Scientist: The target is the putative 6-carboxy-5,6,7,8-tetrahydropterin synthase (queD) of Pyrococcus abyssi: MKRVVSIKRRIYWTKEFDSSHFLELEYESKCRRLHGHTYRVEVEIEGEPNEHGMIFDFNHLSELIKTLDHKVIVSEKWVRYEEGYVLIEKNDKLLKLPRSEVVVIDKPNVTAEYIAEWISERILENAGENVREIRVRVWEDPRSYAEITLTLKPQGS

The starting binder is an antibody Fv: VH: QVQLVESGGGVVQPGRSLRLSCTASGFTFSRYAMHWVRQAPAKGLEWVATISYDGSNKQYADSVKGRFTFSRDNSQDTLYLQLNSLRPEDTAVYYCAKVRYSGSWYFDYWGQGTMVTVSS VL: AIRMTQSPSSFSASTGDRVTITCRASQGISSYVAWYQQKSGKAPKFLIYAASTLQSGVPSRFSGSGSGTDFTLTINSLQSEDFATYYCQQYYSYPLTFGQGTRVEIT

Predicted starting complex, target first:
């Protein structure tokens, strides 16, 4: 090991989830209609093992993606709440769905880019100081993805 | 800049018909739901009708339902409101109005209005 | 249909006065209220959405508040260009409805 200059450690994790959404667009597009995808999320995390020998707990990633699965994902800007329901008003739609069937994200739209950003932020909330980088890719179909990379700086750097 | 220009108002006898038009510019017309709102002389505002961005969905106030027909031509950026079986209580300034965002139900831009007078 | 009741229907005020206009909904409508200003012979001008959010370009002397059934529009330090009729509008459900208007007149 004397010839090794440095060690870089990275974990990779992936899972599919099924969700429905629509986009707010100022132009005509089929994406303005409520429709579904089988999303694939890829997560890469670089860092050092913590006191348990893990860079990040894969069970947390699994639990996080489970909260998106079989849900309608909407922007918080489109919703109001009534007695256990979410009312969604946008693009000449009015939907009333049980709160448990809807994921409301704090993003202005529900593009793959914003879904990836939202996921990366949830991962960051549970990342220790041993984590240096979080990368999230969200695939809407087999050919295209959006990617977010968070590079983390130690407080005393 | 957003502009909405109404036309087609006039003076007519009860029971007659008029067709109002609204020409839009300064925004992508075919992406927005549009509305008509009217105001009787010295009175308040009354919502009249809504049409979806593609014209497939329409809603009317009960006071005009069955008599008024809202349509749009997205190739000409123009709205139409057909006013049939006009009554004296339909006398008003008619405004076309743009929603702030597609799917919102409040109006960030209004035309200057066109006057419809229904009297004997 | 949701009735929107404004009070007062009119009143006189002087430049510099603080003016408060109220709007009451016949049922709970959360914060789905917009406010408009209309000067004589002109189209309405959009001021506020979501009960309290000012449209860009609206002077900061205007403010809105309320949730549920009771809403207010406040003008702090009334200016000469603020003499007009003000309307609230609910956008909670169809049919869309307006208050009957409140006329602010110069003393």
């Amino acid at each position: 090991m004397k010839r090794v200059v440095s060690i870089k450690r990275r974990i990779y994790w992936t899972k599919e989830f099924d969700s429905s959404h629509f986009l707010e667009l100022e132009y005509e597009s089929k994406c303005r209609r409520l429709h579904g995808h089988t999303y694939r999320v890829e997560v890469e995390i670089e860092g050092e093992p913590n006191e348990h020998g893990m860079i990040f707990d894969f069970n947390h990633l699994s639990e996080l993606i489970k909260t998106l699965d079989h849900k309608v994902i909407v922007s918080e800007k489109w919703v109001r709440y009534e007695e256990g329901y979410v009312l969604i008003e946008k693009n000449d739609k009015l939907l009333k769905l049980p709160r448990s069937e809807v994921v409301v994200i704090d993003k202005p739209n529900v593009t793959a880019e914003y879904i990836a950003e939202w996921i990366s932020e949830r991962i960051l909330e549970n990342a220790g100081e041993n984590v240096r980088e979080i990368r999230v890719r969200v695939w809407e179909d087999p050919r295209s993805y959006a990617e977010i990379t968070l590079t983390l700086k130690p407080q005393g750097s | 800049q957003v502009q909405l220009v109404e036309s087609g108002g006039g003076v007519v006898q009860p029971g007659r018909s008029l067709r109002l038009s609204c020409t839009a510019s300064g925004f992508t017309f075919s992406r927005y739901a549009m509305h008509w709102v009217r105001q009787a002389p010295a009175k308040g505002l009354e919502w009249v009708a809504t049409i979806s961005y593609d014209g497939s969905n329409k809603q009317y106030a009960d006071s005009v339902k069955g008599r008024f027909t809202f349509s749009r031509d997205n190739s000409q950026d123009t709205l139409y409101l057909q006013l049939n079986s006009l009554r004296p209580e339909d006398t008003a300034v008619y405004y076309c109005a743009k929603v702030r965002y597609s799917g919102s139900w409040y109006f960030d831009y209004w035309g200057q209005g066109t006057m419809v007078t229904v009297s004997s | 249909a949701i009735r929107m009741t404004q009070s007062p229907s009119s009143f006189s005020a002087s430049t510099g006065d603080r003016v408060t206009i109220t709007c009451r909904a016949s049922q709970g409508i959360s914060s789905y209220v917009a406010w408009y200003q209309q000067k004589s012979g002109k189209a309405p001008k959009f001021l506020i959405y979501a009960a309290s959010t000012l449209q860009s370009g609206v002077p900061s002397r205007f403010s809105g508040s309320g949730s549920g059934t009771d809403f207010t529009l406040t003008i702090n330090s009334l200016q000469s260009e603020d003499f007009a009729t003000y309307y609230c509008q609910q956008y909670y459900s169809y049919p869309l409805t307006f208050g009957q208007g409140t006329r602010v007149e110069i003393t």

How does it sit on the target?

Colleague: It has no reliably predicted placement. All structures and binding changes here are computed, not observed. Residues are numbered sequentially along each chain, not by an antibody scheme.

Scientist: Is the variant with heavy-chain A33R and S104E an upgrade or a downgrade for binding?

Colleague: Neither; it is predicted to do just as poorly. It also lacks a dependable pose, so contacts explain nothing, and the starting design stays.

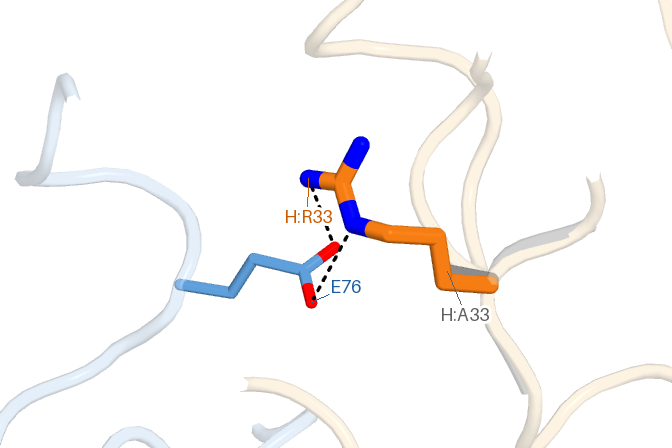
Heavy-chain A33R with target E76, the old binder overlaid on the new pose, showing the old side chain gray, the new orange and target residues blue. Each close-up shows one of several predicted models, with close polar atoms joined by dashes; the text goes by what most predictions agree on, which may be fewer bonds.

Scientist: Does pairing heavy-chain R31S with A33R improve or worsen binding?

Colleague: It greatly improves predicted binding, making this the best design so far. A defined pose emerges: in CDR-H1, S31 hydrogen-bonds to target K107 and E121, while R33 forms a salt bridge with target E76 and a backbone hydrogen bond to D106. Serine may fit beside that lysine better than a bulky, positive arginine, though neither substitution is tested alone.

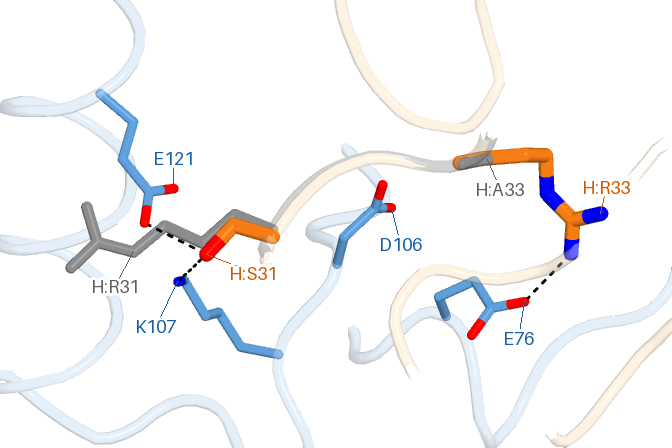
Heavy-chain R31S and A33R with target E76, D106, K107 and E121, the old binder overlaid on the new pose.

Scientist: How does adding heavy-chain R100H and S104E with light-chain A50K look?

Colleague: Poor; modelled binding deteriorates sharply. Of the original residues, only heavy-chain R100 in CDR-H3 has a steady contact, a backbone hydrogen bond to target R122. The variant's placement becomes uncertain, leaving the culprit unclear.

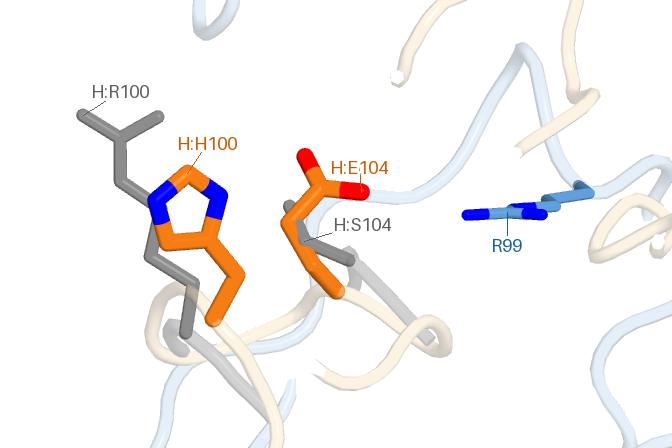
Heavy-chain R100H and S104E with target R99, the old binder overlaid on the new pose.

Scientist: Do heavy-chain R100Y and S104T with light-chain A50K leave binding intact?

Colleague: Yes, essentially untouched in the prediction, so they are not adopted. Heavy-chain Y100 keeps the backbone bond, which needs no particular side chain, and rests against target R122 and E125. The other two positions still make no lasting contact. Light-chain A50K therefore seems unlikely to explain the previous collapse alone.

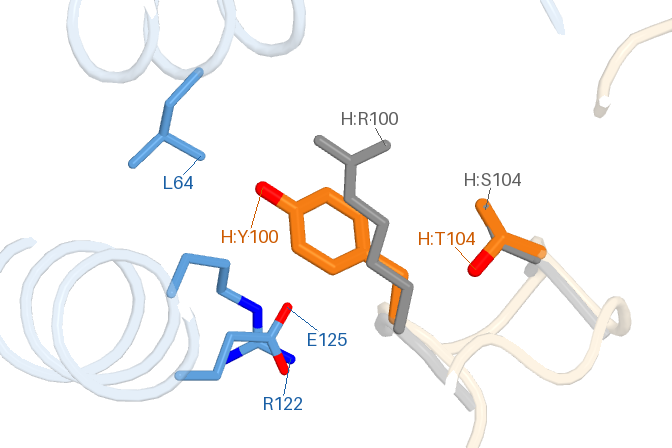
Heavy-chain R100Y and S104T with target L64, R122 and E125.

Scientist: Does heavy-chain G103E with light-chain Y32E and Y92H weaken or strengthen the grip?

Colleague: It severely weakens the predicted grip, and no clear pose remains. All three original residues meet target R99: heavy-chain G103 and light-chain Y92 through backbone hydrogen bonds, light-chain Y32 through packing. Y92 also lies against target E83 and G84. Glutamate might seem to suit an arginine, but crowding the glycine's position or losing tyrosine packing may cost more.

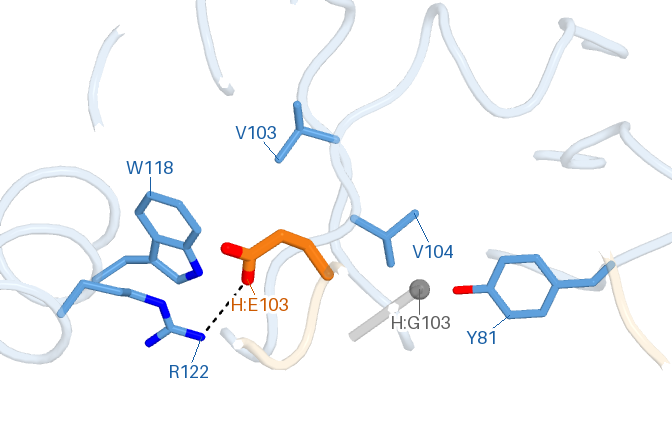
Heavy-chain G103E with target Y81, V103, V104, W118 and R122.

Scientist: Are heavy-chain Y32W and R100N with light-chain Y32T an upgrade or a downgrade?

Colleague: A large predicted downgrade, without a trustworthy pose. Heavy-chain Y32 both packs against and hydrogen-bonds to target E121, R122 and E125. Tryptophan lacks its hydroxyl, and the light-chain threonine has no ring to lay against target R99. Either could matter, as could changing heavy-chain R100 beside target R122.

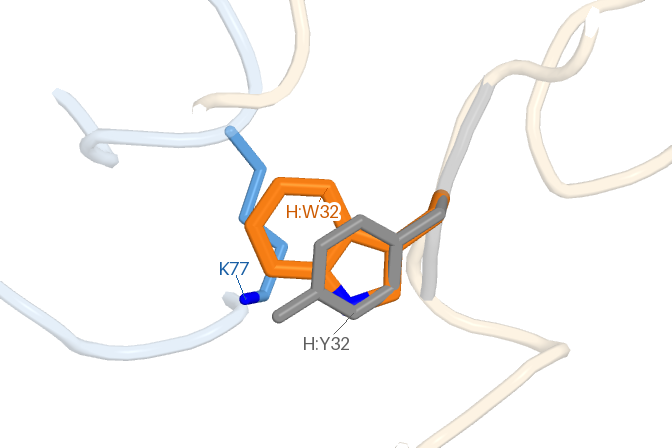
Heavy-chain Y32W with target K77, the old binder overlaid on the new pose.

Scientist: Do heavy-chain R33A and S104D with light-chain A50D improve or worsen binding?

Colleague: They improve computed binding, and all three carry forward. Restoring heavy-chain A33 gives up the salt bridge to target E76, but heavy-chain N57 now hydrogen-bonds there, and heavy-chain Y101 settles against target L64 and T67. Heavy-chain D104 only grazes target R99, and light-chain D50 has no steady partner. The acids may complement that arginine's charge, but the contacts do not establish which substitution helps.

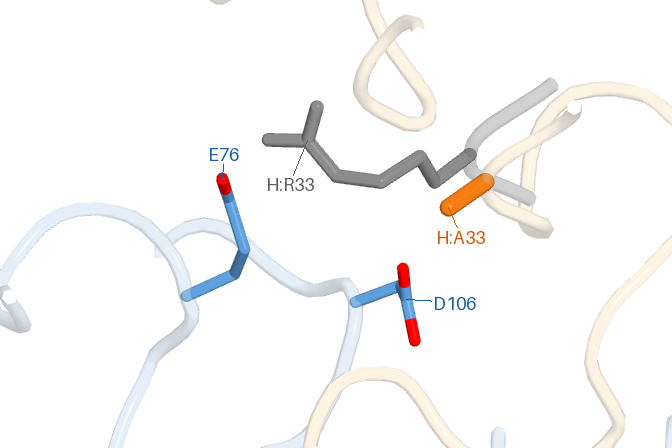
Heavy-chain R33A with target E76 and D106.

Scientist: How do heavy-chain T50A and R100W with light-chain Q27R look?

Colleague: Unremarkable, with predicted binding about the same, so none is kept. Heavy-chain W100 spreads over target L64, T67, W118 and R122, light-chain R27 gains a salt bridge to target E83, and heavy-chain position 50 remains uninvolved. However, heavy-chain Y101 loses its packing on L64 and T67, so the two rings may simply compete for one patch.

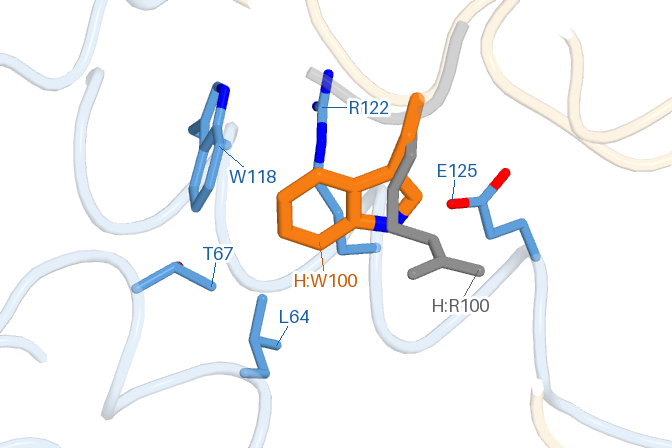
Heavy-chain R100W with target L64, T67, W118, R122 and E125.

Scientist: Does heavy-chain T28V leave binding intact?

Colleague: Yes, modelled binding hardly moves. Both similarly shaped side chains lean on target E121, suggesting the hydroxyl is dispensable at this CDR-H1 position. Threonine stays.

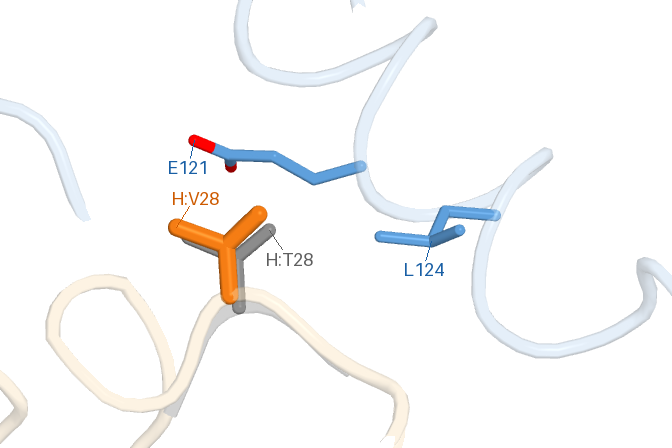
Heavy-chain T28V with target E121 and L124.

Scientist: Do heavy-chain N57K and R100W with light-chain Q27K weaken or strengthen the grip?

Colleague: Neither; the expected grip is essentially unchanged, and the best design so far stands. Heavy-chain K57 forms a salt bridge with target E76, and light-chain K27 with target E83. The tryptophan again takes over target L64 and T67 from heavy-chain Y101, while heavy-chain Y32 loses a hydrogen bond to target E125. Gains and losses may cancel.

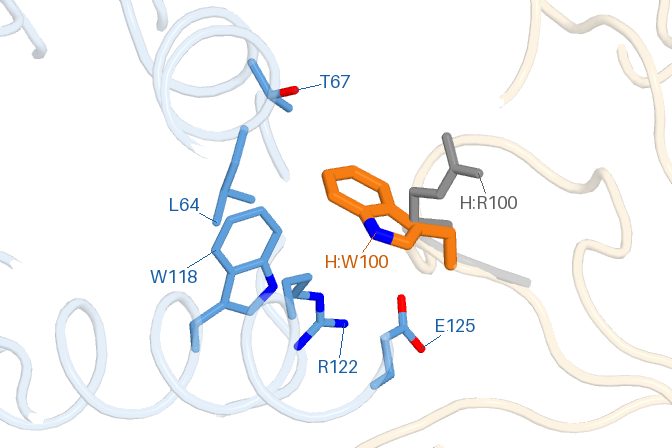
Heavy-chain R100W with target L64, T67, W118, R122 and E125.

Scientist: Are heavy-chain T50R and R100Y with light-chain D50K an upgrade or a downgrade?

Colleague: A slight predicted downgrade. Heavy-chain R50 only brushes target E76, which loses its hydrogen bond from heavy-chain N57. Heavy-chain Y100 replaces Y101 against target L64. The light-chain charge reversal adds no steady contact, and the three effects cannot be separated.

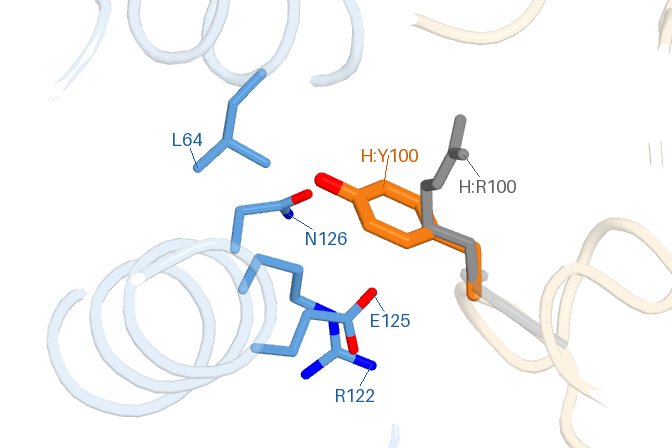
Heavy-chain R100Y with target L64, R122, E125 and N126.

Scientist: Can you tell me whether heavy-chain T28H improves or worsens binding?

Colleague: Neither; the prediction looks neutral, so threonine remains. Histidine keeps the packing on target E121 and adds a hydrogen bond, perhaps offset by heavy-chain N57 and Y101 letting go of target E76 and L64, respectively.

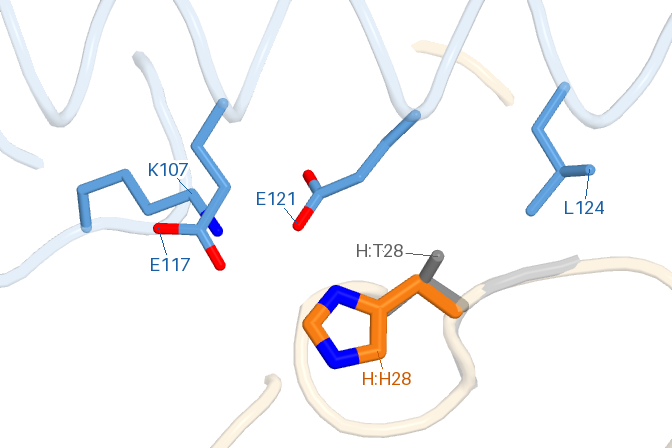
Heavy-chain T28H with target K107, E117, E121 and L124.

Scientist: How does heavy-chain N57K look alone?

Colleague: Mildly promising: predicted binding improves slightly, and it is kept. In CDR-H2, asparagine offers a hydrogen bond to target E76. The longer, positive lysine packs against that glutamate, forms a salt bridge with it, and hydrogen-bonds to the target backbone at E76 and V79. Reach and charge plausibly explain the gain, which its earlier companion substitutions may mask.

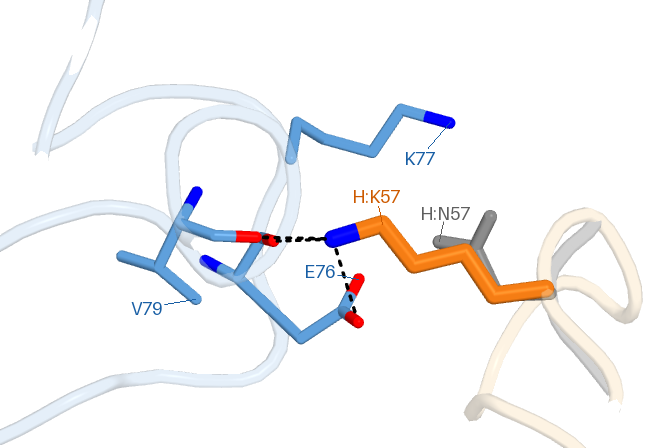
Heavy-chain N57K with target E76, K77 and V79.

Scientist: Do heavy-chain G26R and S102R with light-chain S93R leave binding intact?

Colleague: No, they badly impair predicted binding and leave the pose unresolved. Heavy-chain S102 hydrogen-bonds to target D106 and the backbone of V104, a close fit that arginine may overcrowd. Heavy-chain G26 skims target L124 and E125, and light-chain S93 rests on target E83, so bulk could hurt there too, despite the nearby acids.

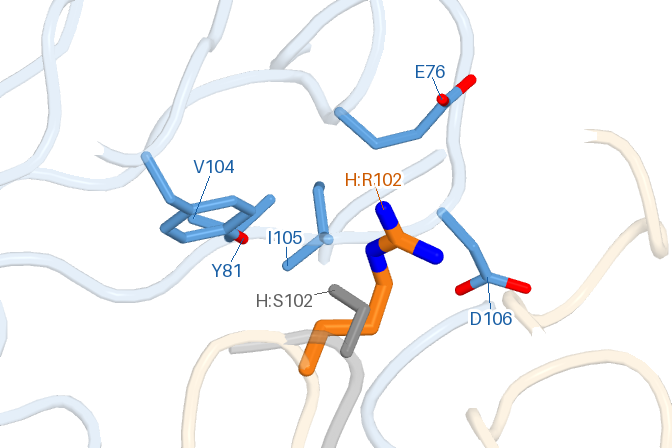
Heavy-chain S102R with target E76, Y81, V104, I105 and D106.

Scientist: Which design is best overall?

Colleague: The one carrying heavy-chain R31S, N57K and S104D with light-chain A50D, predicted to bind far better than the start: VH: QVQLVESGGGVVQPGRSLRLSCTASGFTFSSYAMHWVRQAPAKGLEWVATISYDGSKKQYADSVKGRFTFSRDNSQDTLYLQLNSLRPEDTAVYYCAKVRYSGDWYFDYWGQGTMVTVSS VL: AIRMTQSPSSFSASTGDRVTITCRASQGISSYVAWYQQKSGKAPKFLIYDASTLQSGVPSRFSGSGSGTDFTLTINSLQSEDFATYYCQQYYSYPLTFGQGTRVEIT

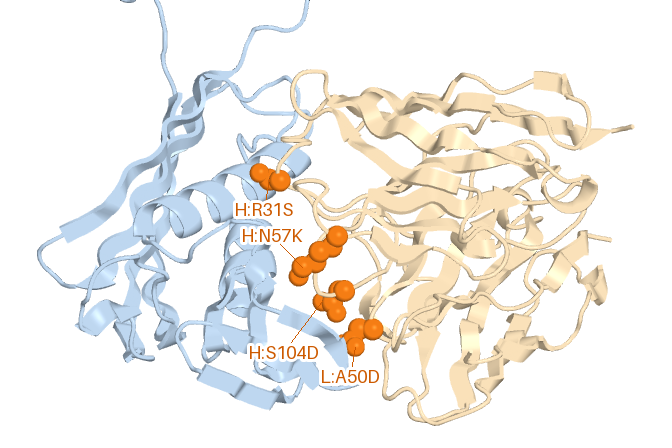
The final complex, with the target pale blue, the binder pale orange and side chains that differ from the start as orange spheres.

Scientist: What does this target want from a binder?

Colleague: On the heavy chain, the predictions favor small hydrogen-bonding residues at 31, facing target K107 and E121, and at 102, facing target V104 and D106. Lysines at 57 and 98 pair with target E76 and E125, and D54 with target K77. Aromatic heavy-chain Y32, Y53, Y101 and W105 supply packing, while heavy-chain G103 and light-chain Y32, Y91 and Y92 gather around target R99. Aspartates at heavy-chain 104 and light-chain 50 belong to a favorable combination, but only N57K shows a benefit in isolation.

The predictions disfavor combinations that put long, charged side chains at small contact positions or replace the tyrosines around target R99 and R122. Extra contacts at heavy-chain 28 or 100 bring no evident gain, so judge each new contact against what is lost elsewhere.